# Mutating a minibinder against a Chitinophagaceae hemerythrin domain-containing protein

The binder covered a largely helical surface of its target, a hemerythrin domain-containing protein from Chitinophagaceae, together with loops near both ends of the target chain. All structures and binding effects reported here were computed, and none were measured.

Target sequence: MKKITPLKRSKHLVVLSRDHHQGLLVVWKLRQGLANHVAADTLLAFLRHEFRHHLEPHFQIEENQLFGALPADDALKLTAEAQHSQLRHLAREAGKIPEGGENIQENGYKLAEAFAMLLDDHIRFEERILFPHLEKMLTESQLEAIGAQLESEHALTQEVPWQQPFWLRK

Starting binder sequence: MSDEELFEIVFFAMRELILAFQAEHGRAPTEEEFERIFRAAEEKKGPGLSPESRREIRRQFKRYLYDED

Modelled complex:
């Protein structure tokens, strides 16, 4: 019988876990909108809003303050960077669909679904694999220094709420 | 209040309680501790979250709190 073991979590990384909870809520909202057949242009506008105001700033903080502490060829860092790049790509593609060709609803739904799936997978990868790797590779002193930088940069970010709660059913 | 409104409210309460727990203890809560936290969040926010929404909150938080799937 497998035991379920709570993951260790350095207090110096908890500010990033807060952002990850916000990201999981974005995934849930996109999935509610898909299930309820909310107009695709609404879902894509929401996706781009959340990316611009919340996810991209979070990715920049990780890239600037966290990933630099790992060797350039660290495979887990490279995986996270590739996931950031693909999420950026999907967000850019979401901006092109409203000018788009035919099948706007179907293509928009596929894009929103792909974004939700990748964001969910990325957050799980960071929390379950990358963060434990960082906690093993870095000393407590290094984690403390990184934590101070993370808190400082995170304090400069602002939440910009989305105004149309399409995920609520009537 | 709709179930989805309750979901979001309870989700935010859980987020804050789980993050505080992790900051204090250096680890995720055990399953027993998680359920106590979840009950506390529900009590403060009022009754009525659906069974489906309760399962989804558990799924979302537990997917990354524990070492195994």
């Amino acid at each position: 019988m497998k035991k379920i073991t709570p993951l260790k979590r350095s207090k110096h990384l908890v500010v990033l876990s807060r952002d990850h909870h916000q990201g999981l809520l974005v995934v849930w909202k996109l999935r509610q909108g898909l299930a309820n057949h909310v107009a695709a242009d609404t879902l894509l506008a929401f996706l781009r809003h959340e990316f611009r105001h919340h996810l991209e700033p979070h990715f920049q903080i990780e890239e600037n303050q966290l990933f630099g502490a790992l060797p350039a060829d660290d495979a887990l860092k490279l995986t996270a960077e590739a996931q950031h790049s693909q999420l950026r790509h999907l967000a850019r593609e979401a901006g092109k669909i409203p000018e788009g060709g035919e099948n706007i609803q179907e293509n928009g739904y596929k894009l929103a679904e792909a974004f939700a799936m990748l964001l969910d997978d990325h957050i799980r990868f960071e929390e379950r694999i990358l963060f434990p790797h960082l906690e093993k590779m870095l000393t407590e002193s290094q984690l403390e220094a990184i934590g101070a930088q993370l808190e400082s940069e995170h304090a400069l970010t602002q939440e910009v709420p989305w105004q149309q709660p399409f995920w609520l059913r009537k | 209040m709709s179930d989805e409104e309750l979901f979001e409210i309870v989700f935010f309460a859980m987020r804050e309680l789980i993050l505080a727990f992790q900051a204090e203890h250096g680890r995720a809560p055990t399953e027993e501790e998680f359920e106590r936290i979840f009950r506390a969040a529900e009590e403060k926010k009022g009754p009525g979250l659906s069974p489906e929404s309760r399962r989804e909150i558990r799924r979302q938080f537990k997917r990354y709190l524990y070492d195994e799937d």

The covered surface ran from the target's Pro6–Arg9 loop, across a helix bearing Arg18, His21, Leu25, Trp28 and Lys29, to Trp167 and Leu168. A charged helical stretch, Asp120 to Arg128, lay alongside. All mutations were in the binder, a 69-residue chain with three helices. Each variant was made from, and compared with, the best design so far, termed the incumbent.

## 1. Glu16→Asp + Tyr66→Phe

Glu16→Asp + Tyr66→Phe was predicted to impair binding. In helix 1, Glu16 had formed a salt bridge with target Arg18, which the shorter aspartate apparently could not reach. In the C-terminal loop, Phe66 kept the tyrosine's contacts with target Ile4, Thr5 and Pro6 and added a backbone hydrogen bond to target Arg128. The lost bridge was the likelier cause.

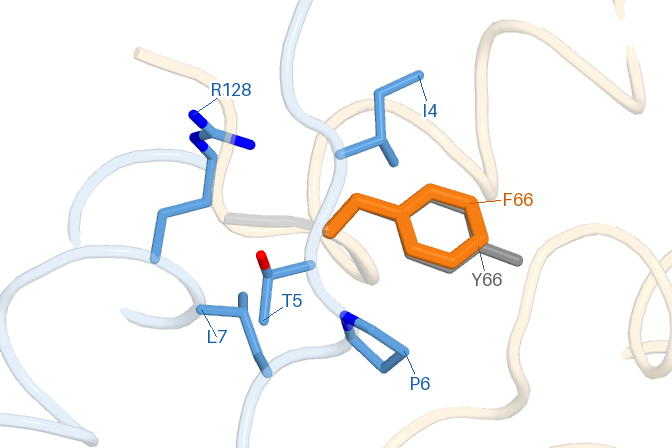
Tyr66→Phe is shown near target Ile4, Thr5, Pro6 and Arg128, with the old side chain gray, the new one orange and target residues blue. In every panel, a dashed line is a polar contact in that particular model; the text counts only contacts that most of the models share.

## 2. Pro29→Glu + Glu31→Gln

Carrying Pro29→Glu + Glu31→Gln, the design was expected to be a far weaker binder than the incumbent. Pro29, in a loop, had only grazed target Pro6, while Glu31 in helix 2 had rested against target Ile4. The variant could not be placed reliably on the target, so contacts offered no explanation. Losing the rigid proline may have loosened the loop.

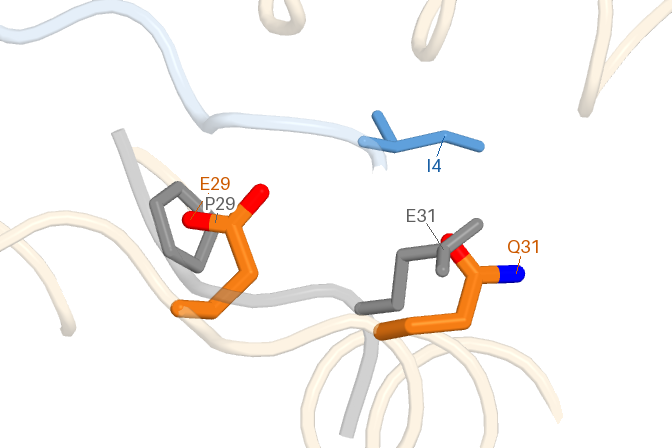
Pro29→Glu and Glu31→Gln are shown with target Ile4.

## 3. Ala23→Gly + Tyr66→Leu

Computationally, the binder carrying Ala23→Gly + Tyr66→Leu compared unfavorably with the incumbent. Position 23 in helix 1 only brushed target Lys11 and Val14, before and after. Leu66 kept contact with target Ile4 and Pro6 and gained a backbone hydrogen bond to Arg128, but lost Thr5. Either reduced loop packing or glycine's tendency to destabilize helices could have been responsible.

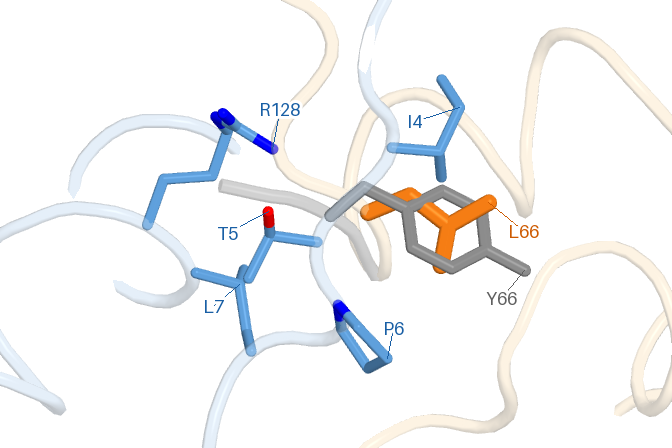
Tyr66→Leu is shown near target Ile4, Thr5, Pro6 and Arg128.

## 4. Phe7→Met + Leu19→Glu

With Phe7→Met + Leu19→Glu in place, the incumbent was predicted to remain much the better binder. Both positions lay in helix 1. Met7 met target Trp28 as the phenylalanine had. Leu19 had nestled among target Val14, Ser17, Arg18 and His21, whereas glutamate formed a salt bridge with Arg18 but lost Ser17 and His21. An ion pair seemed a poor substitute for that broad nonpolar contact.

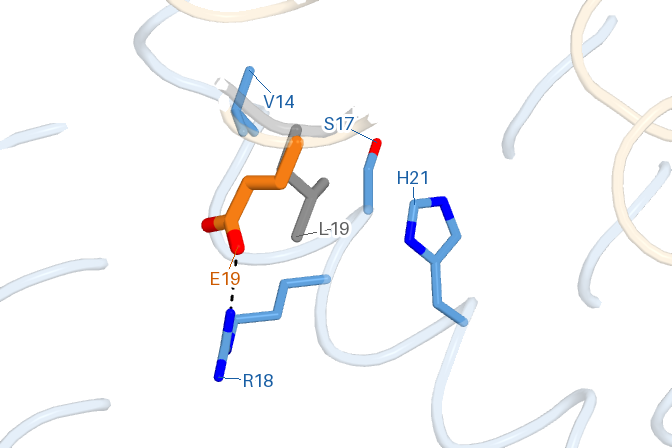
Leu19→Glu is shown with target Val14, Ser17, Arg18 and His21.

## 5. Glu4→Tyr + Tyr64→His

After Glu4→Tyr + Tyr64→His, modelled binding deteriorated. At the start of helix 1, Tyr4 kept contact with target Trp28 and Leu168 and added Trp167 and a hydrogen bond to Gln32, but gave up Arg169. In helix 3, His64 retained the hydrogen bond to target His21 yet no longer reached Leu24. The smaller ring, or the loss of an acid beside target Arg169, may have outweighed the gains.

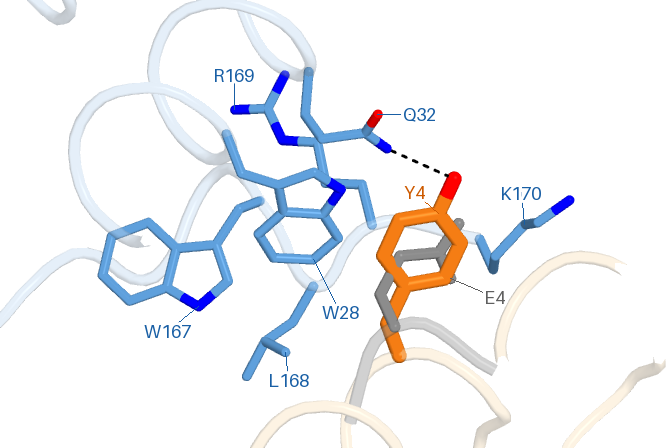
Glu4→Tyr is shown with target Trp28, Gln32, Trp167, Leu168 and Arg169.

## 6. Arg15→Gln + Phe61→Asn

With Arg15→Gln + Phe61→Asn, the target was expected to be held far more weakly. In helix 1, Gln15 removed a positive charge from beside target Arg18, stayed against His21 and hydrogen-bonded to target Gln22, all plausibly helpful. In helix 3, however, Asn61 scarcely reached target His21, which the phenyl ring had covered, and binder Leu19 also lost that histidine. Poorer packing there was a plausible cause.

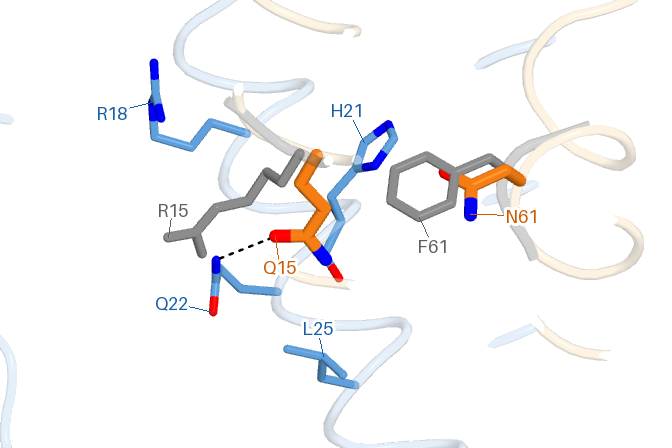
Arg15→Gln and Phe61→Asn are shown with target Arg18, His21, Gln22 and Leu25.

## 7. Glu31→Lys + Gln60→Leu

Glu31→Lys + Gln60→Leu was predicted to improve binding. In helix 3, Gln60 had made only glancing contact with target Leu24, Leu25 and Trp28, whereas leucine settled against Trp28, a suitable partner for a nonpolar side chain. Lys31 lost the contact with target Ile4 and formed no lasting replacement. Elsewhere, binder Phe11 reached target Leu24, and binder Arg63 paired with target Asp121. The mutations' contributions could not be separated, and both were carried forward in the new incumbent.

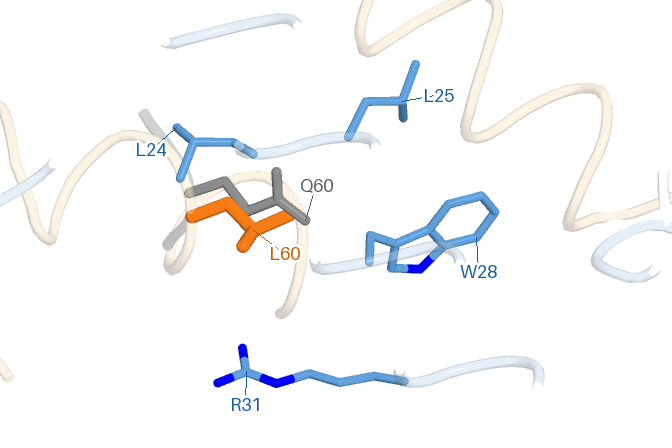
Gln60→Leu is shown with target Leu24, Leu25, Trp28 and Arg31.

## 8. Phe11→Ile + Asp67→Tyr

Carrying Phe11→Ile + Asp67→Tyr, the design was expected to be a much weaker binder than the incumbent. From helix 1, Phe11 had spanned target His21, Leu24 and Leu25, but isoleucine reached only Leu25. In the C-terminal loop, Asp67 had by now paired with target Arg124. Tyrosine instead lay along target Thr5 to Leu7, with a backbone hydrogen bond to Thr5. Both the reduced nonpolar coverage and the missing salt bridge may have mattered.

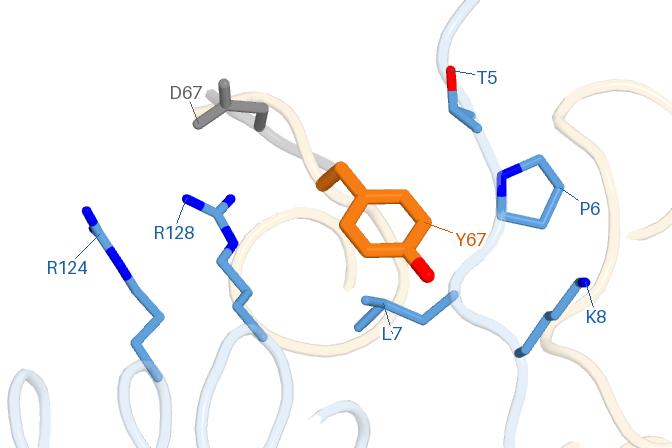
Asp67→Tyr is shown with target Thr5, Pro6, Leu7, Arg124 and Arg128.

## 9. Glu8→Arg + Ala23→Val

Computationally, the binder carrying Glu8→Arg + Ala23→Val compared very unfavorably with the incumbent. From helix 1, Glu8 had touched target Leu25, formed a salt bridge with Lys29 and hydrogen-bonded to Trp167. Arginine, of like charge to that lysine, kept none of these. Val23 gained contact with target Val14, which apparently could not make up for the loss.

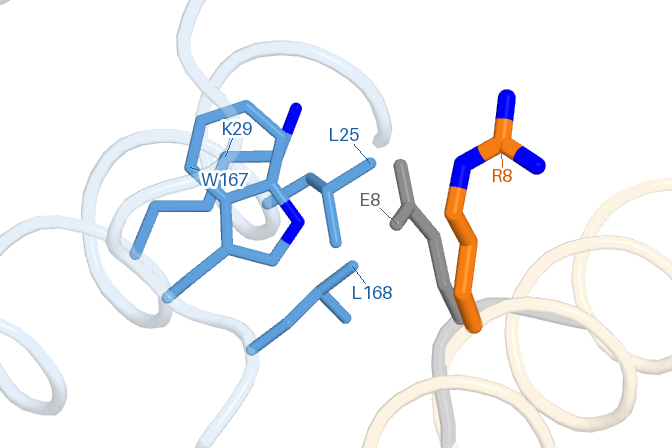
Glu8→Arg is shown with target Leu25, Lys29, Trp167 and Leu168.

## 10. Lys31→Leu + Phe61→Tyr

With Lys31→Leu + Phe61→Tyr in place, the incumbent was predicted to be by far the better binder. Leu31 regained contact with target Ile4, and Tyr61 still lay against target His21, so the direct contacts did not explain the result. Binder Tyr64 and Leu65 did lose their backbone hydrogen bonds to target Arg128. The added hydroxyl may have fitted poorly and shifted the end of helix 3.

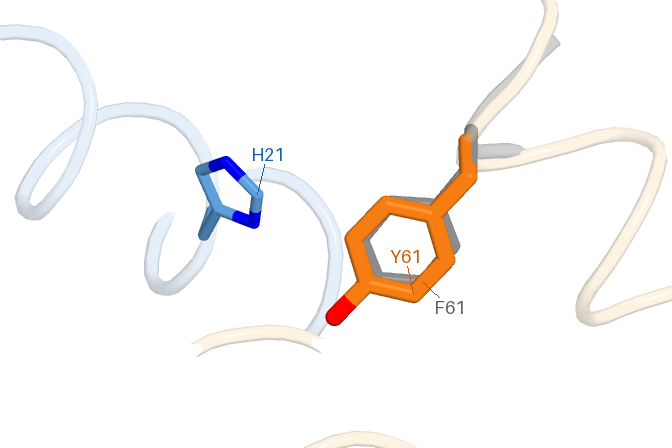
Phe61→Tyr is shown with target His21.

## 11. Phe7→Leu + Phe12→Leu

After Phe7→Leu + Phe12→Leu, modelled binding remained comparable. The new leucines in helix 1 preserved the contacts of position 7 with target Trp28 and position 12 with target Leu25. Nonpolar bulk therefore seemed sufficient at these sites, without an aromatic ring. Binder Asp67 and Asp69 gained salt bridges to target Arg128 and Arg124, respectively, with no evident net benefit. The incumbent was retained.

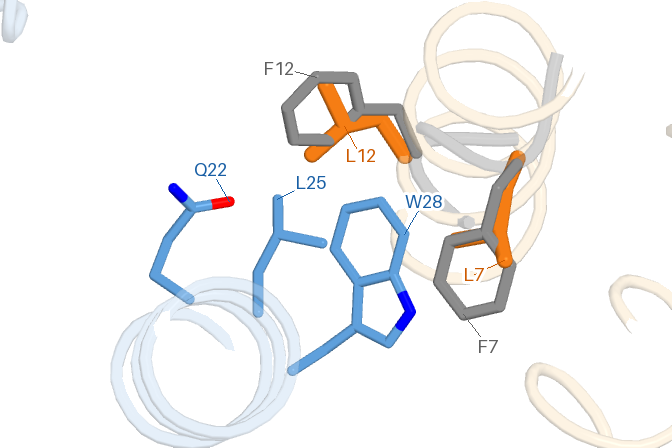
Phe7→Leu and Phe12→Leu are shown with target Gln22, Leu25 and Trp28.

## 12. Asp67→Leu + Glu68→Gln

With Asp67→Leu + Glu68→Gln, the target was expected to be held more weakly. Leu67 exchanged the salt bridge with target Arg124 for contacts with target Thr5 and Leu7. Gln68 traded a backbone hydrogen bond to Arg124 for bonds to target Thr5 and Arg128. As in variant 8, a less acidic tail moved toward the target's N-terminal loop, suggesting that negative charge helped hold it beside Arg124.

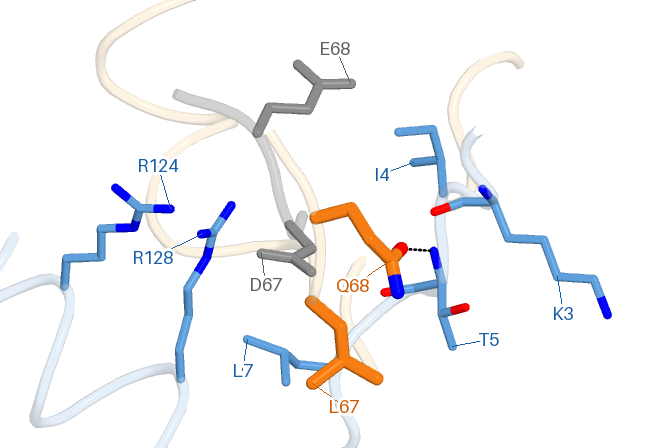
Asp67→Leu and Glu68→Gln are shown with target Thr5, Leu7, Arg124 and Arg128.

## 13. Glu4→Asp + Leu60→Pro

Glu4→Asp + Leu60→Pro was predicted to impair binding severely. The shorter Asp4 hydrogen-bonded to target Gln32 and the Arg169 backbone, but lost the salt bridge to Arg169 and the contacts with Trp28 and Trp167. Pro60 touched target Leu24 in place of Trp28. Both positions thus withdrew from that tryptophan, and proline, which lacks a backbone NH, may also have distorted helix 3.

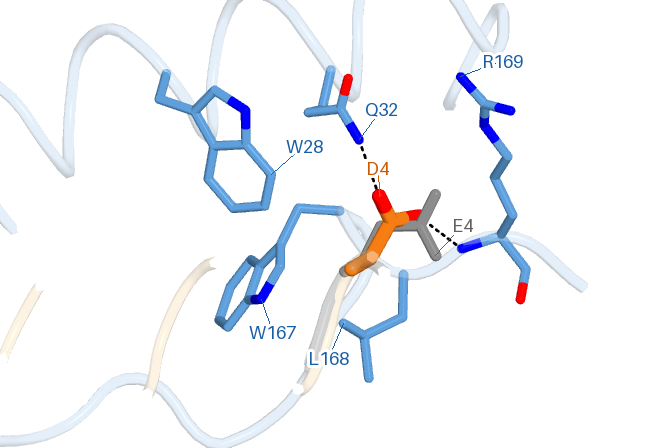
Glu4→Asp is shown with target Trp28, Gln32, Trp167, Leu168 and Arg169.

## 14. Glu8→Ser + Phe61→Met

Carrying Glu8→Ser + Phe61→Met, the design was expected to be a far weaker binder than the incumbent. No dependable bound arrangement emerged, so new contacts could not be assessed. Serine lacked the charge and reach with which Glu8 had engaged target Lys29 and Trp167, and methionine removed the ring beside target His21. Either could have contributed, as earlier variants at both positions had also fared poorly.

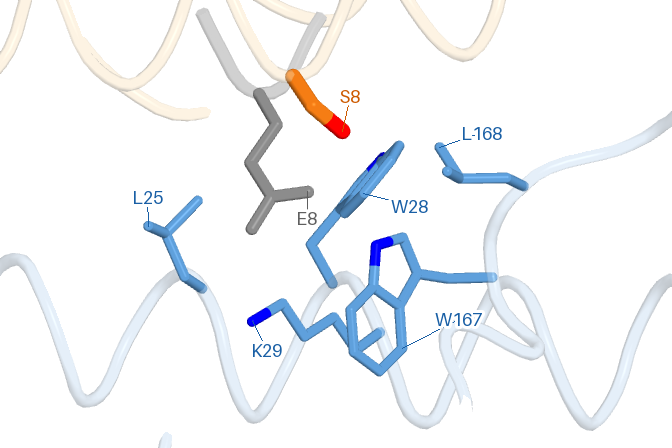
Glu8→Ser is shown with target Leu25, Lys29 and Trp167.

## 15. Arg15→Ser + Ala28→Tyr

Computationally, the binder carrying Arg15→Ser + Ala28→Tyr compared favorably with the incumbent. Ser15 removed the like-charge approach to target Arg18 and hydrogen-bonded to target His21, which binder Ile18 now also touched. In the loop after helix 1, Tyr28 kept alanine's packing and backbone hydrogen bond with target Leu7. Its long, polar-tipped side chain also lay against target Arg9 and hydrogen-bonded to Arg9 and Glu127.

Either mutation could have driven the gain, and both passed into the new incumbent. Since variant 6 had also removed Arg15, its setback now seemed more attributable to Phe61→Asn.

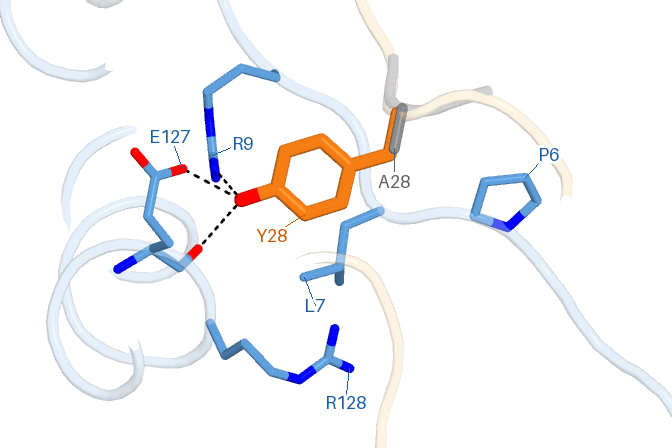
Ala28→Tyr is shown with target Leu7, Arg9 and Glu127.

## 16. Glu16→Lys + Leu65→Tyr

With Glu16→Lys + Leu65→Tyr in place, the incumbent was predicted to remain the better binder. Lys16 lost the salt bridge and brought a like charge toward target Arg18. At the end of helix 3, Tyr65 kept the backbone hydrogen bond to target Arg128 and formed another to His21. However, binder Tyr64 lost its own bond to that histidine and Ile18 lost contact with it, suggesting that the new ring displaced existing partners.

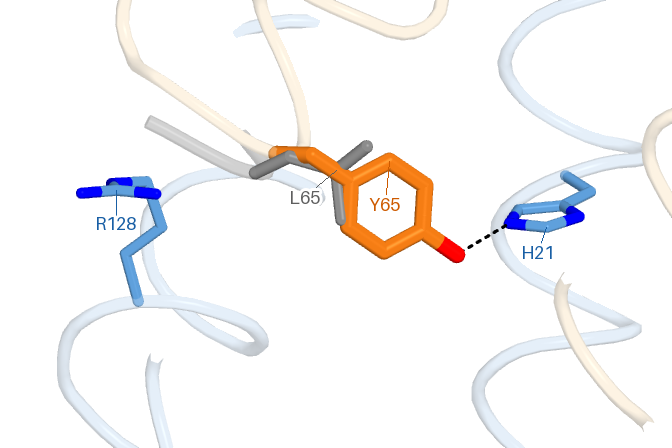
Leu65→Tyr is shown with target His21 and Arg128.

## 17. Ser2→Ala + Tyr66→Phe

After Ser2→Ala + Tyr66→Phe, modelled binding remained comparable. Position 2, near the N-terminus, had no persistent target contact in either form, and position 66 only skimmed target Arg128 with or without its hydroxyl. The incumbent was retained. This tolerance pointed to Glu16→Asp as the liability in variant 1, although the tail had been positioned differently then.

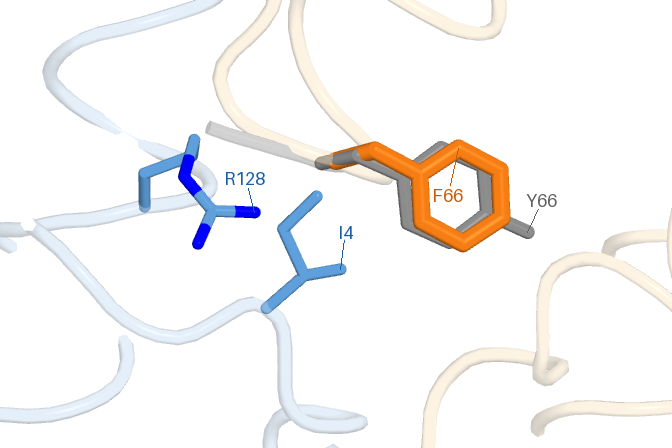
Tyr66→Phe is shown with target Ile4 and Arg128.

## The best design

Variant 15 was the best overall, differing from the start by Arg15→Ser + Ala28→Tyr + Glu31→Lys + Gln60→Leu. It was predicted to bind far better than the starting design, with a confidently modelled interface.

Final binder sequence: MSDEELFEIVFFAMSELILAFQAEHGRYPTKEEFERIFRAAEEKKGPGLSPESRREIRRLFKRYLYDED

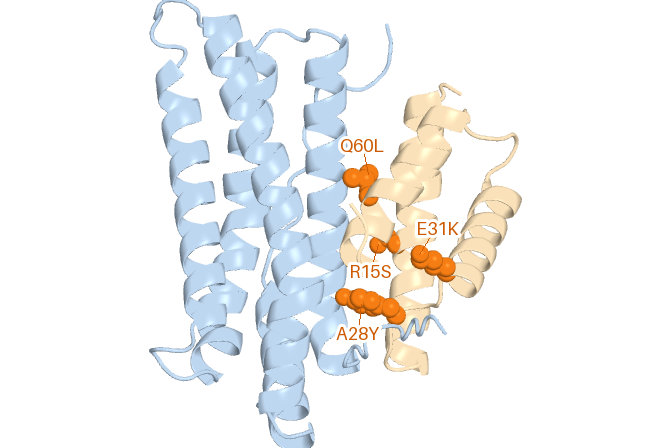
The final complex is shown with the target pale blue, the binder pale orange and the side chains that differ from the start as orange spheres.

## What the predictions favored

Because mutations came in pairs, preferences at individual positions remained inferences.

The predictions favored nonpolar coverage of the target helix running from Val14 to Trp28. Binder Phe11 spanned target His21, Leu24 and Leu25, with Leu19 and Phe61 also against His21 and Leu60 against Trp28. Binder positions 7 and 12 accepted phenylalanine or leucine, whereas every variant replacing Phe61 fared much worse.

Around this patch, they favored acids facing the target's basic residues: binder Glu8 at Lys29, Glu16 at Arg18, Glu4 near Arg169 and an acidic tail, including Asp67, at Arg124. Binder Arg63 complemented target Asp120 and Asp121. Hydrogen bonding favored a small, neutral serine at binder position 15 and tyrosine at 64, both engaging target His21, and tyrosine at 28, linking target Arg9 and Glu127.

The changes to avoid, on these predictions, were shortening or reversing the binder's interface acids, neutralizing its tail, placing charge at position 19, shrinking Phe11, crowding target His21 from position 65, and putting glycine or proline into the contacting helices.